Student: The target is the spore germination GerAC-like C-terminal domain-containing protein from Paenibacillus endophyticus.

Target sequence: MVIVGSKLNYRFSKDNKSPKVTIHLTIKGEILDSMGIHFPTQEQRMIKDRFEKDLEKEGMDLFQIFIKEGIDPLGIGDFVRSKTRKWEGKVWKLEYQTLNVRLIVKVNLTETGIRK

Starting minibinder sequence: SERKRRILRLLRRLLREFAAKVGSPPYGILAQFLLAAIVRVVSDDPEIRREMRALKRRLERLSGDPNYSVAEFQEIADEVDRVADRYEARLAAQ

Tutor: The structures and the changes in binding are all computed predictions, unconfirmed by measurement.

Student: Should p.Leu34Arg/p.Ala37Pro be avoided in the binder?

Tutor: Yes, predicted binding drops sharply, so the parent sequence stays. In its second helix, Leu34 rests on target Leu62, and Ala37 on target Phe66 and Pro73. The variant has no reliable docked position. A charge against this greasy surface and a helix-breaking proline are both plausible causes.

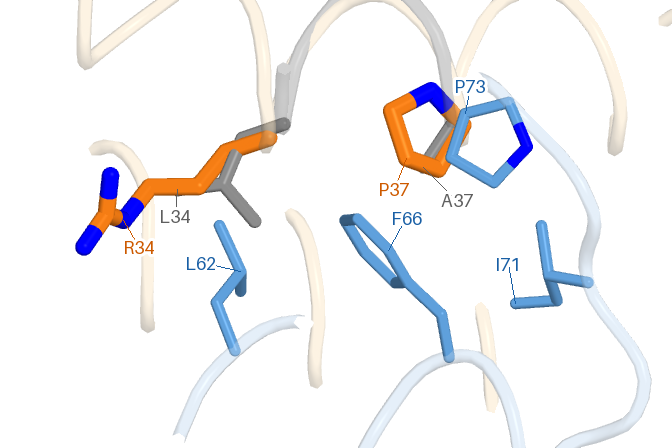
Substitutions p.Leu34Arg/p.Ala37Pro, overlaid on the parent pose near target Leu62, Phe66 and Pro73, with old side chains gray, new ones orange and target residues blue. These views use one predicted model apiece and draw its polar contacts as dashes; the discussion ignores those that don't recur across predictions.

Student: Would p.Ile7His/p.Gly64Trp bind less well than the parent sequence?

Tutor: Yes, less well in the prediction. Position 7, in the binder's first helix, moves from target Glu69 to Ile71. In the third helix, Trp64 lies against target Ile3 and Gly5, where glycine only grazed Ile3. Binder Arg3 loses its hydrogen bond to the target's Glu69 backbone, so the added bulk may come at a price elsewhere.

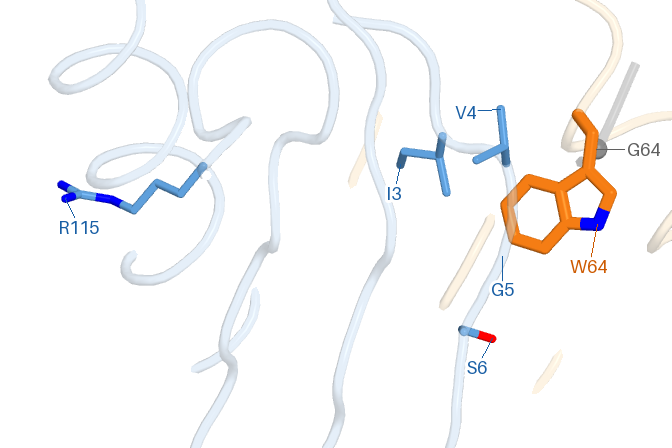
Substitution p.Gly64Trp near target Ile3 and Gly5.

Student: How should p.Arg6Ser/p.Phe33Leu rank against the parent sequence?

Tutor: Below it in predicted binding. Ser6 gives up arginine's salt bridge to target Glu69. Binder Phe33 fills a hydrophobic pocket of target Leu25, Leu62, Phe63, Phe66 and Leu74, whereas Leu33 merely brushes Leu8 and Leu74. Either loss could matter.

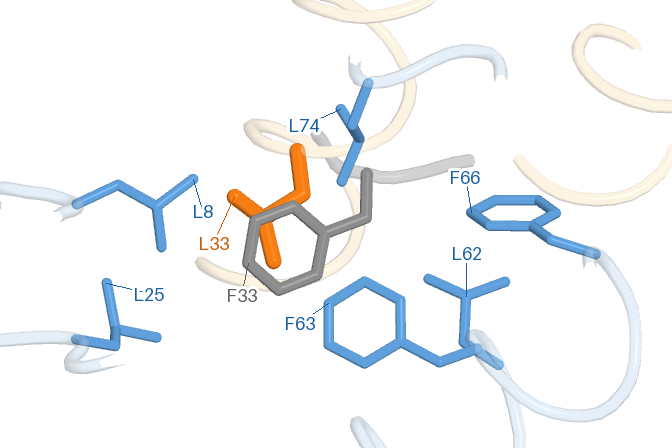
Substitution p.Phe33Leu among target Leu8, Leu25, Leu62, Phe63, Phe66 and Leu74.

Student: Does p.Arg40Pro/p.Pro66Lys bind more tightly?

Tutor: No, it is predicted to bind less tightly. Pro40 loses arginine's hydrogen bond to the backbone of target Asp72 and may distort the second helix. In a binder loop, Lys66 keeps proline's contact with target Val2 but lets go of Leu32.

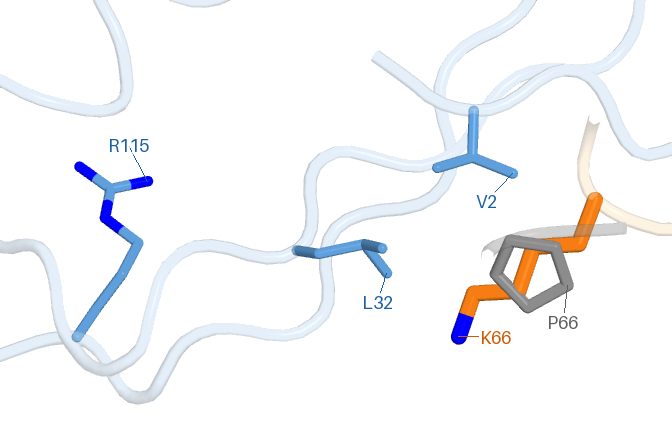
Substitution p.Pro66Lys near target Val2 and Leu32.

Student: Is p.Leu11Phe/p.Phe33Leu bad news for binding?

Tutor: No, the prediction is neutral, and a tie leaves the parent sequence in place. Binder Phe11 settles against target Phe66 and Ile71, which leucine hardly reached. This time Leu33 keeps most of the pocket, losing target Leu25 and adding Pro73. The new ring at 11 may compensate for the one removed.

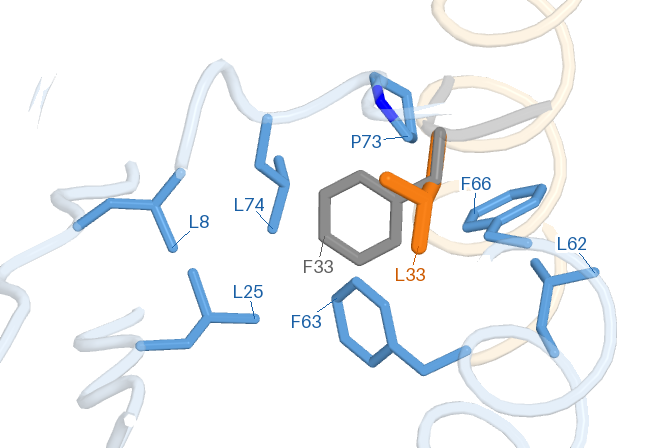
Substitution p.Phe33Leu among target Leu25, Leu62, Phe63, Phe66, Pro73 and Leu74.

Student: Should p.Phe18Trp/p.Asp65Gln be avoided?

Tutor: Yes, modelled binding falls. In the first helix, Trp18 leans on target Leu62, which phenylalanine only skimmed, while binder Phe33 loses that same leucine. Loop position 65 has no lasting target contact either way. The larger ring may disturb nearby packing, though its effect isn't isolated.

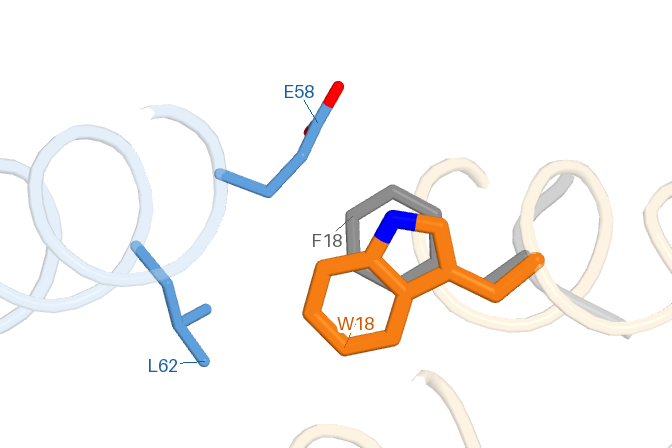
Substitution p.Phe18Trp near target Glu58 and Leu62.

Student: Would p.Arg6Asn/p.Pro26Lys bind less well?

Tutor: No, it is expected to bind about as well. Asn6 drops the salt bridge to target Glu69. Lys26, early in the second helix, keeps proline's contacts with target Phe51 and Leu55 and pairs its charge with Asp54 and Glu58. The gain and loss may cancel.

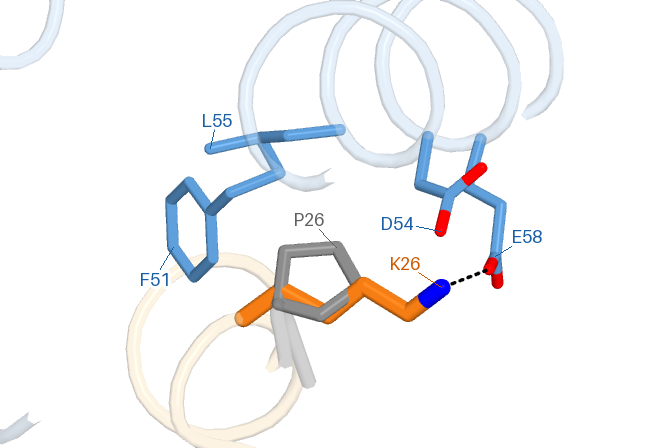
Substitution p.Pro26Lys near target Phe51, Asp54, Leu55 and Glu58.

Student: Where should p.Ile7Asn/p.Arg40Asn rank?

Tutor: Below the parent sequence, by prediction. Asn7 shifts from target Glu69 to Ile71, and the short Asn40 no longer hydrogen-bonds to target Asp72. Binder Phe33 also slips away from target Leu62, Phe63 and Phe66, suggesting that changes at the rim can loosen the center.

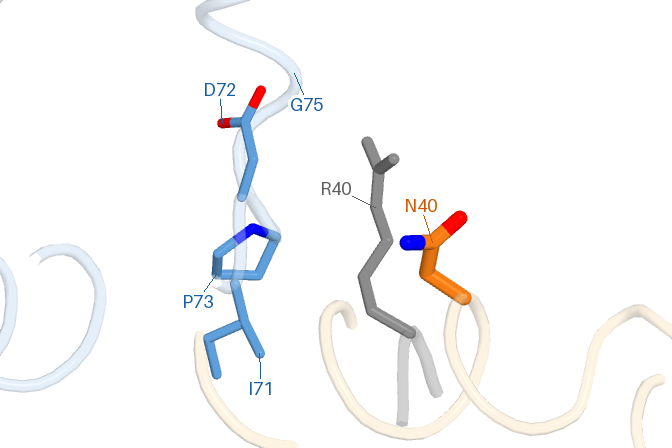
Substitution p.Arg40Asn near target Ile71, Asp72 and Pro73.

Student: Does p.Leu34Met/p.Gly64Ser bind more tightly?

Tutor: No, less tightly in the model. Met34 keeps target Leu62 and adds Phe66, while Ser64 only grazes target Val2 and Ile3. However, binder Arg3 and Ile7 lose target Glu69, and binder Leu30 loses Leu62. A longer side chain at 34 may alter how the helices sit.

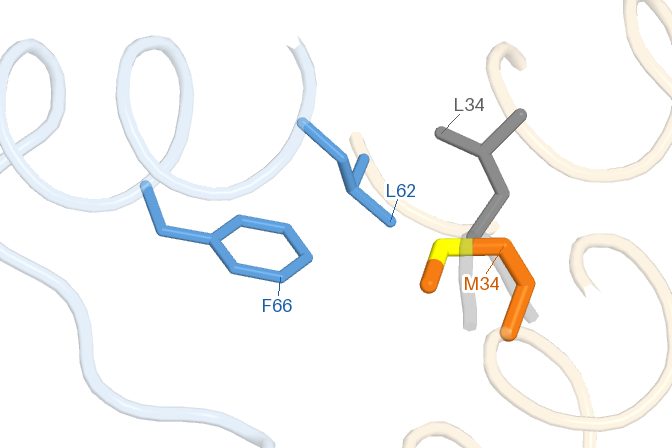
Substitution p.Leu34Met near target Leu62 and Phe66.

Student: Is p.Phe33His/p.Leu34Val bad news?

Tutor: Yes, predicted binding suffers. His33 trades phenylalanine's pocket contacts for a hydrogen bond to target Ser6 and contact with Leu8. Val34 scarcely reaches target Leu62. A polar ring probably makes a poor replacement in so oily a site.

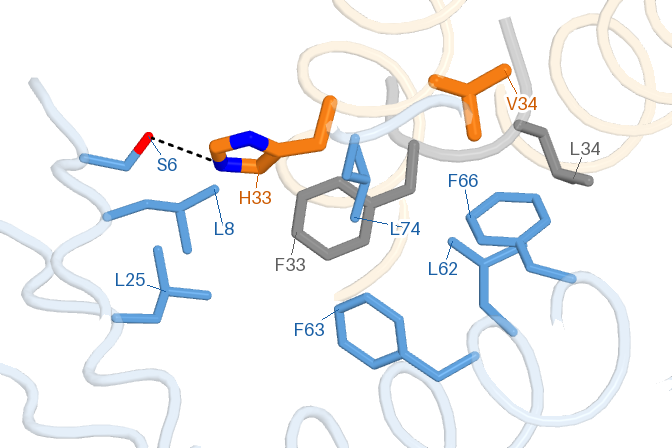
Substitutions p.Phe33His/p.Leu34Val near target Ser6, Leu8, Leu62 and Phe66.

Student: Should p.Phe33Trp/p.Arg40Ala be avoided?

Tutor: Not necessarily; it is computed to be neutral. Trp33 meets the same pocket residues as phenylalanine, so a larger aromatic seems to fit. Ala40 loses the bond to target Asp72, which suggests that bond is dispensable, at least in this pairing.

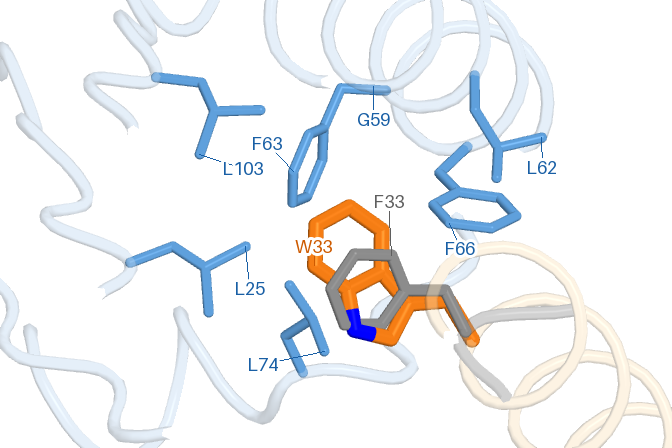
Substitution p.Phe33Trp among target Leu25, Leu62, Phe63, Phe66 and Leu74.

Student: Would p.Leu14Gln/p.Leu34Ala bind less well?

Tutor: No, it is predicted to bind better, and it becomes the parent sequence. In the first helix, Gln14 lies against target Leu62 and Ile65, which leucine only brushed, while Ala34 eases off Leu62. Binder Leu10 gains target Ile65, Phe18 gains Leu62, and Arg3 forms a salt bridge with Glu69, although binder Leu30 and Phe33 lose Leu62. Less bulk at 34 may let the first helix settle closer, but neither substitution earns the credit alone.

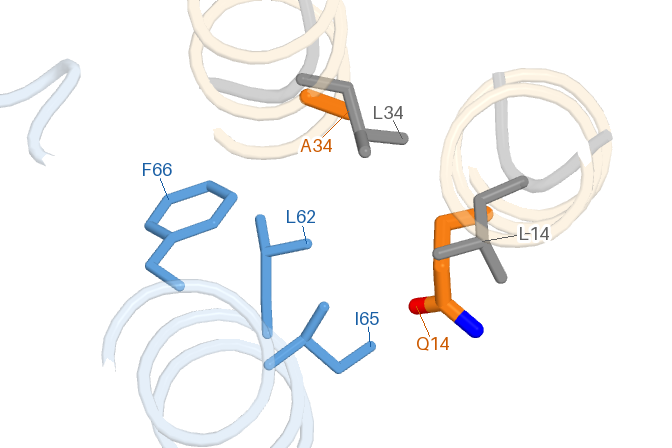
Substitutions p.Leu14Gln/p.Leu34Ala near target Leu62, Ile65 and Phe66.

Student: How should p.Leu10Lys/p.Pro26Leu rank against this new parent sequence?

Tutor: Above it in predicted binding, so both are carried forward. Lys10 keeps leucine's contact with target Ile65 and adds a salt bridge to Glu69, as binder Arg3 loses its own. Leu26 keeps proline's contacts with target Met1, Ile3, Phe51 and Leu55 and also reaches Ile27. Both look well matched: a charged tip beside an acid, and a longer greasy side chain in a greasy patch.

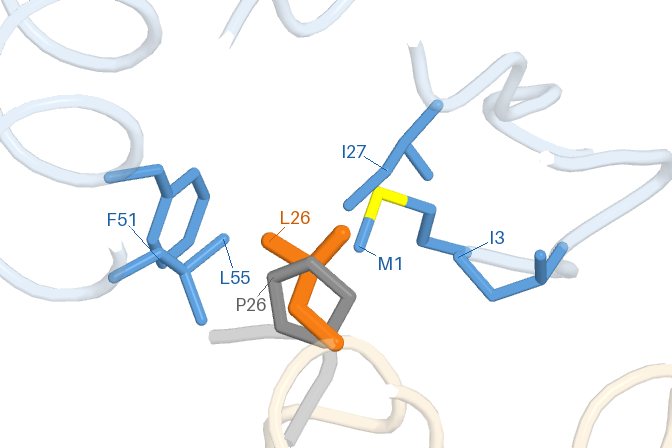
Substitution p.Pro26Leu among target Met1, Ile3, Ile27, Phe51 and Leu55.

Student: Does p.Gln14Met/p.Arg40Gln bind more tightly than that?

Tutor: No, about as tightly in the prediction, so it isn't kept. Met14 retains target Leu62 and Ile65 and adds Asp61. Gln40 preserves the hydrogen bond to the target's Asp72 backbone and the contact with Pro73, and adds Ile71. That bond evidently needs no positive charge.

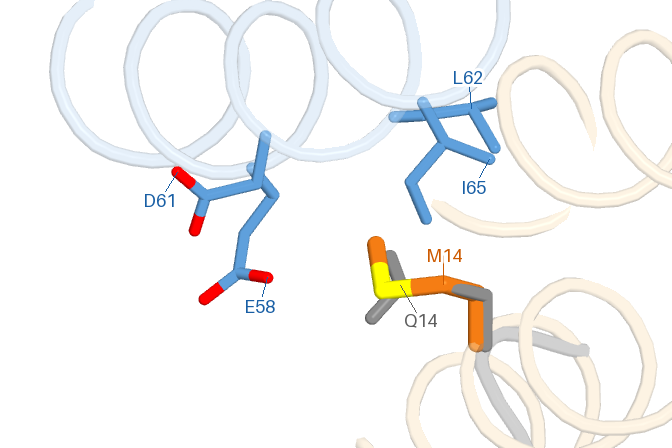
Substitution p.Gln14Met near target Asp61, Leu62 and Ile65.

Student: Is p.Phe18Lys/p.Arg40Ile bad news?

Tutor: Yes, predicted binding suffers badly, and the binder shifts position. Lys18 leaves target Leu62 for salt bridges with Asp54 and Glu58, while Ile40 loses target Asp72 and Pro73. Binder Arg3 and Arg6 release target Glu69, and Ile7 releases Ile71. The new charge pairs apparently cannot repay the lost seating.

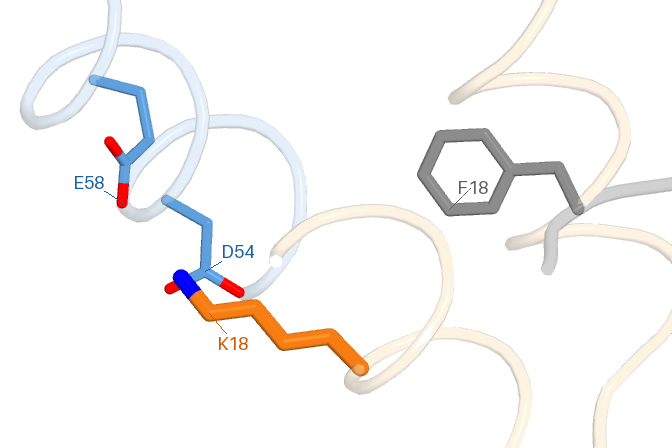
Substitution p.Phe18Lys near target Asp54 and Glu58, with the old binder overlaid on the new pose.

Student: Should p.Arg40Lys/p.Gly64Ser be avoided?

Tutor: Not necessarily; modelled binding is about the same. Lys40 lies along target Ile71, Asp72 and Pro73 without arginine's hydrogen bond. Ser64, like glycine, only skims target Val2 and Ile3, though binder Ser63 loses its backbone bond to Ile3. Both edges seem to tolerate modest changes.

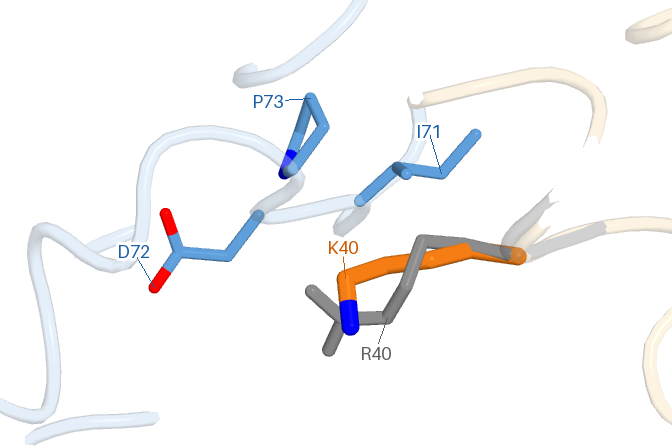
Substitution p.Arg40Lys near target Ile71, Asp72 and Pro73.

Student: Would p.Leu30Arg/p.Ser63Asn bind less well?

Tutor: Yes, far less well by prediction, with no dependable placement on the target. Binder Leu30 sits against target Leu55, Glu58 and Gly59, and Ser63 bonds backbone to backbone with target Ile3. Arginine may be too bulky and charged for that snug site, though Asn63 could contribute.

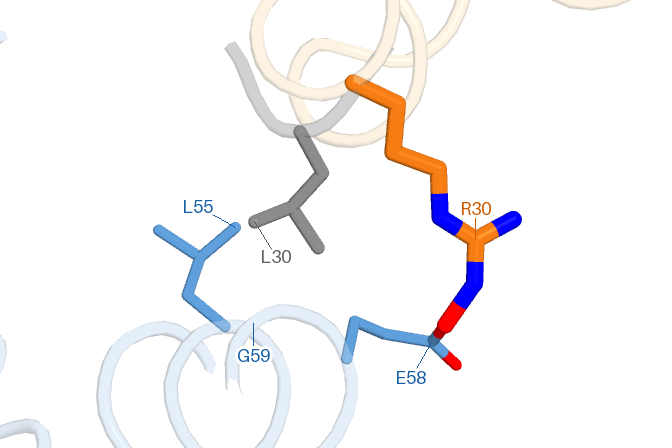
Substitution p.Leu30Arg near target Leu55, Glu58 and Gly59.

Student: Where should p.Pro25Leu/p.Tyr27Ile rank?

Tutor: Below the parent sequence in computed binding. Leu25 touches target Met1 and Ile3 just as proline does, while Ile27 keeps tyrosine's contact with target Glu58 but loses Leu55. The missing ring may matter, as may losing a proline well suited to starting the second helix.

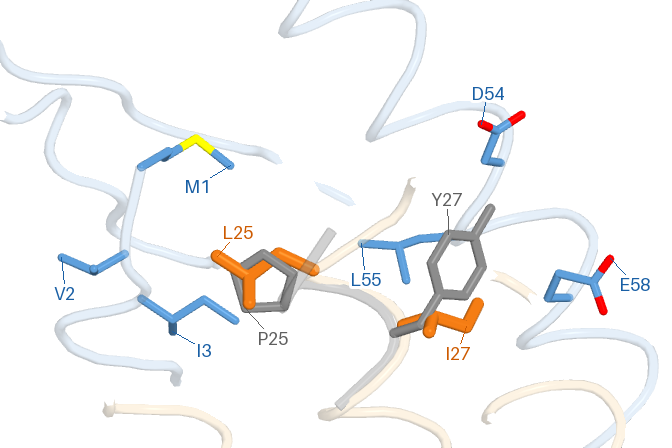
Substitutions p.Pro25Leu/p.Tyr27Ile near target Met1, Ile3, Leu55 and Glu58.

Student: Does p.Gln14Leu/p.Ser24Asp bind more tightly?

Tutor: No, it is predicted to bind about as tightly. Leu14 loosens glutamine's contact with target Leu62 and Ile65, and Asp24, in a binder loop, brings its negative charge near target Asp54. Binder Lys10 and Lys21 lose their salt bridges, but binder Pro25 and Ile29 gain target Phe51, perhaps compensating. Glutamine at 14 therefore doesn't look essential.

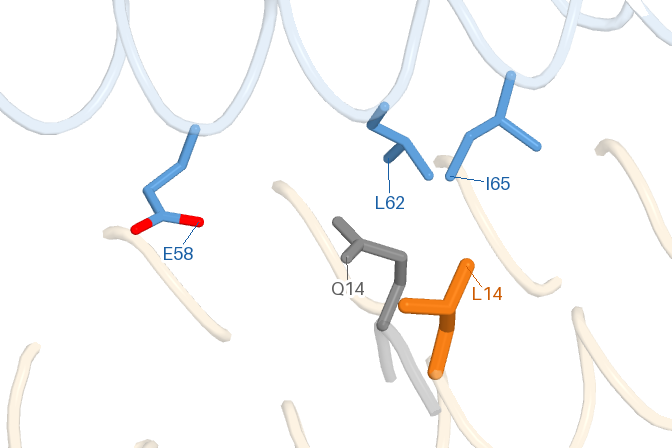
Substitution p.Gln14Leu near target Glu58, Leu62 and Ile65.

Student: Which design comes out best?

Tutor: The one carrying p.Leu10Lys/p.Leu14Gln/p.Pro26Leu/p.Leu34Ala, which has a confidently modelled interface and is predicted to bind better than the start.

Its sequence: SERKRRILRKLRRQLREFAAKVGSPLYGILAQFALAAIVRVVSDDPEIRREMRALKRRLERLSGDPNYSVAEFQEIADEVDRVADRYEARLAAQ

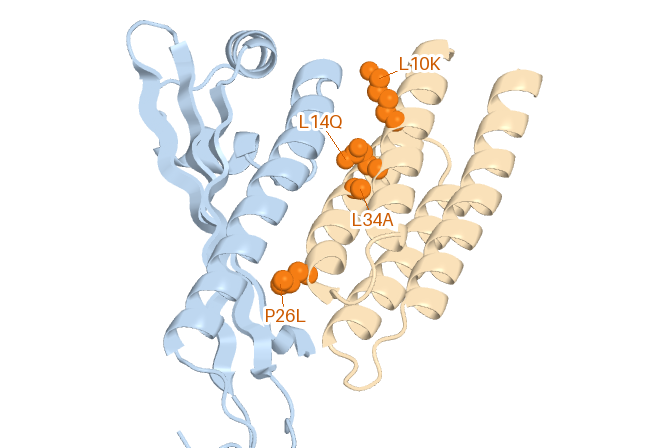
The final complex, with the target pale blue, the binder pale orange and side chains that differ from the start as orange spheres.

Student: What does this target want from a binder?

Tutor: The predictions favor a hydrophobic second helix: leucine at 26 against target Ile3, Ile27, Phe51 and Leu55, leucine at 30 beside target Gly59, and phenylalanine or tryptophan at 33 in the pocket around target Phe63, Phe66 and Leu74. They also favor alanines at 34 and 37, and keeping Pro25 and Tyr27.

On the binder's first helix, they favor Ile7 against target Ile71, Phe18 against Leu62, and basic side chains at 6 and 10 facing Glu69. Position 14 accepts glutamine, methionine or leucine, and position 40 accepts arginine, glutamine or lysine beside the target's Asp72 loop.

Since every step pairs substitutions, individual blame is uncertain. Still, the predictions argue against positive charge at binder positions 18, 30 and 34, histidine at 33, proline at 37 or 40, and extra contacts bought by unseating the rest of the interface.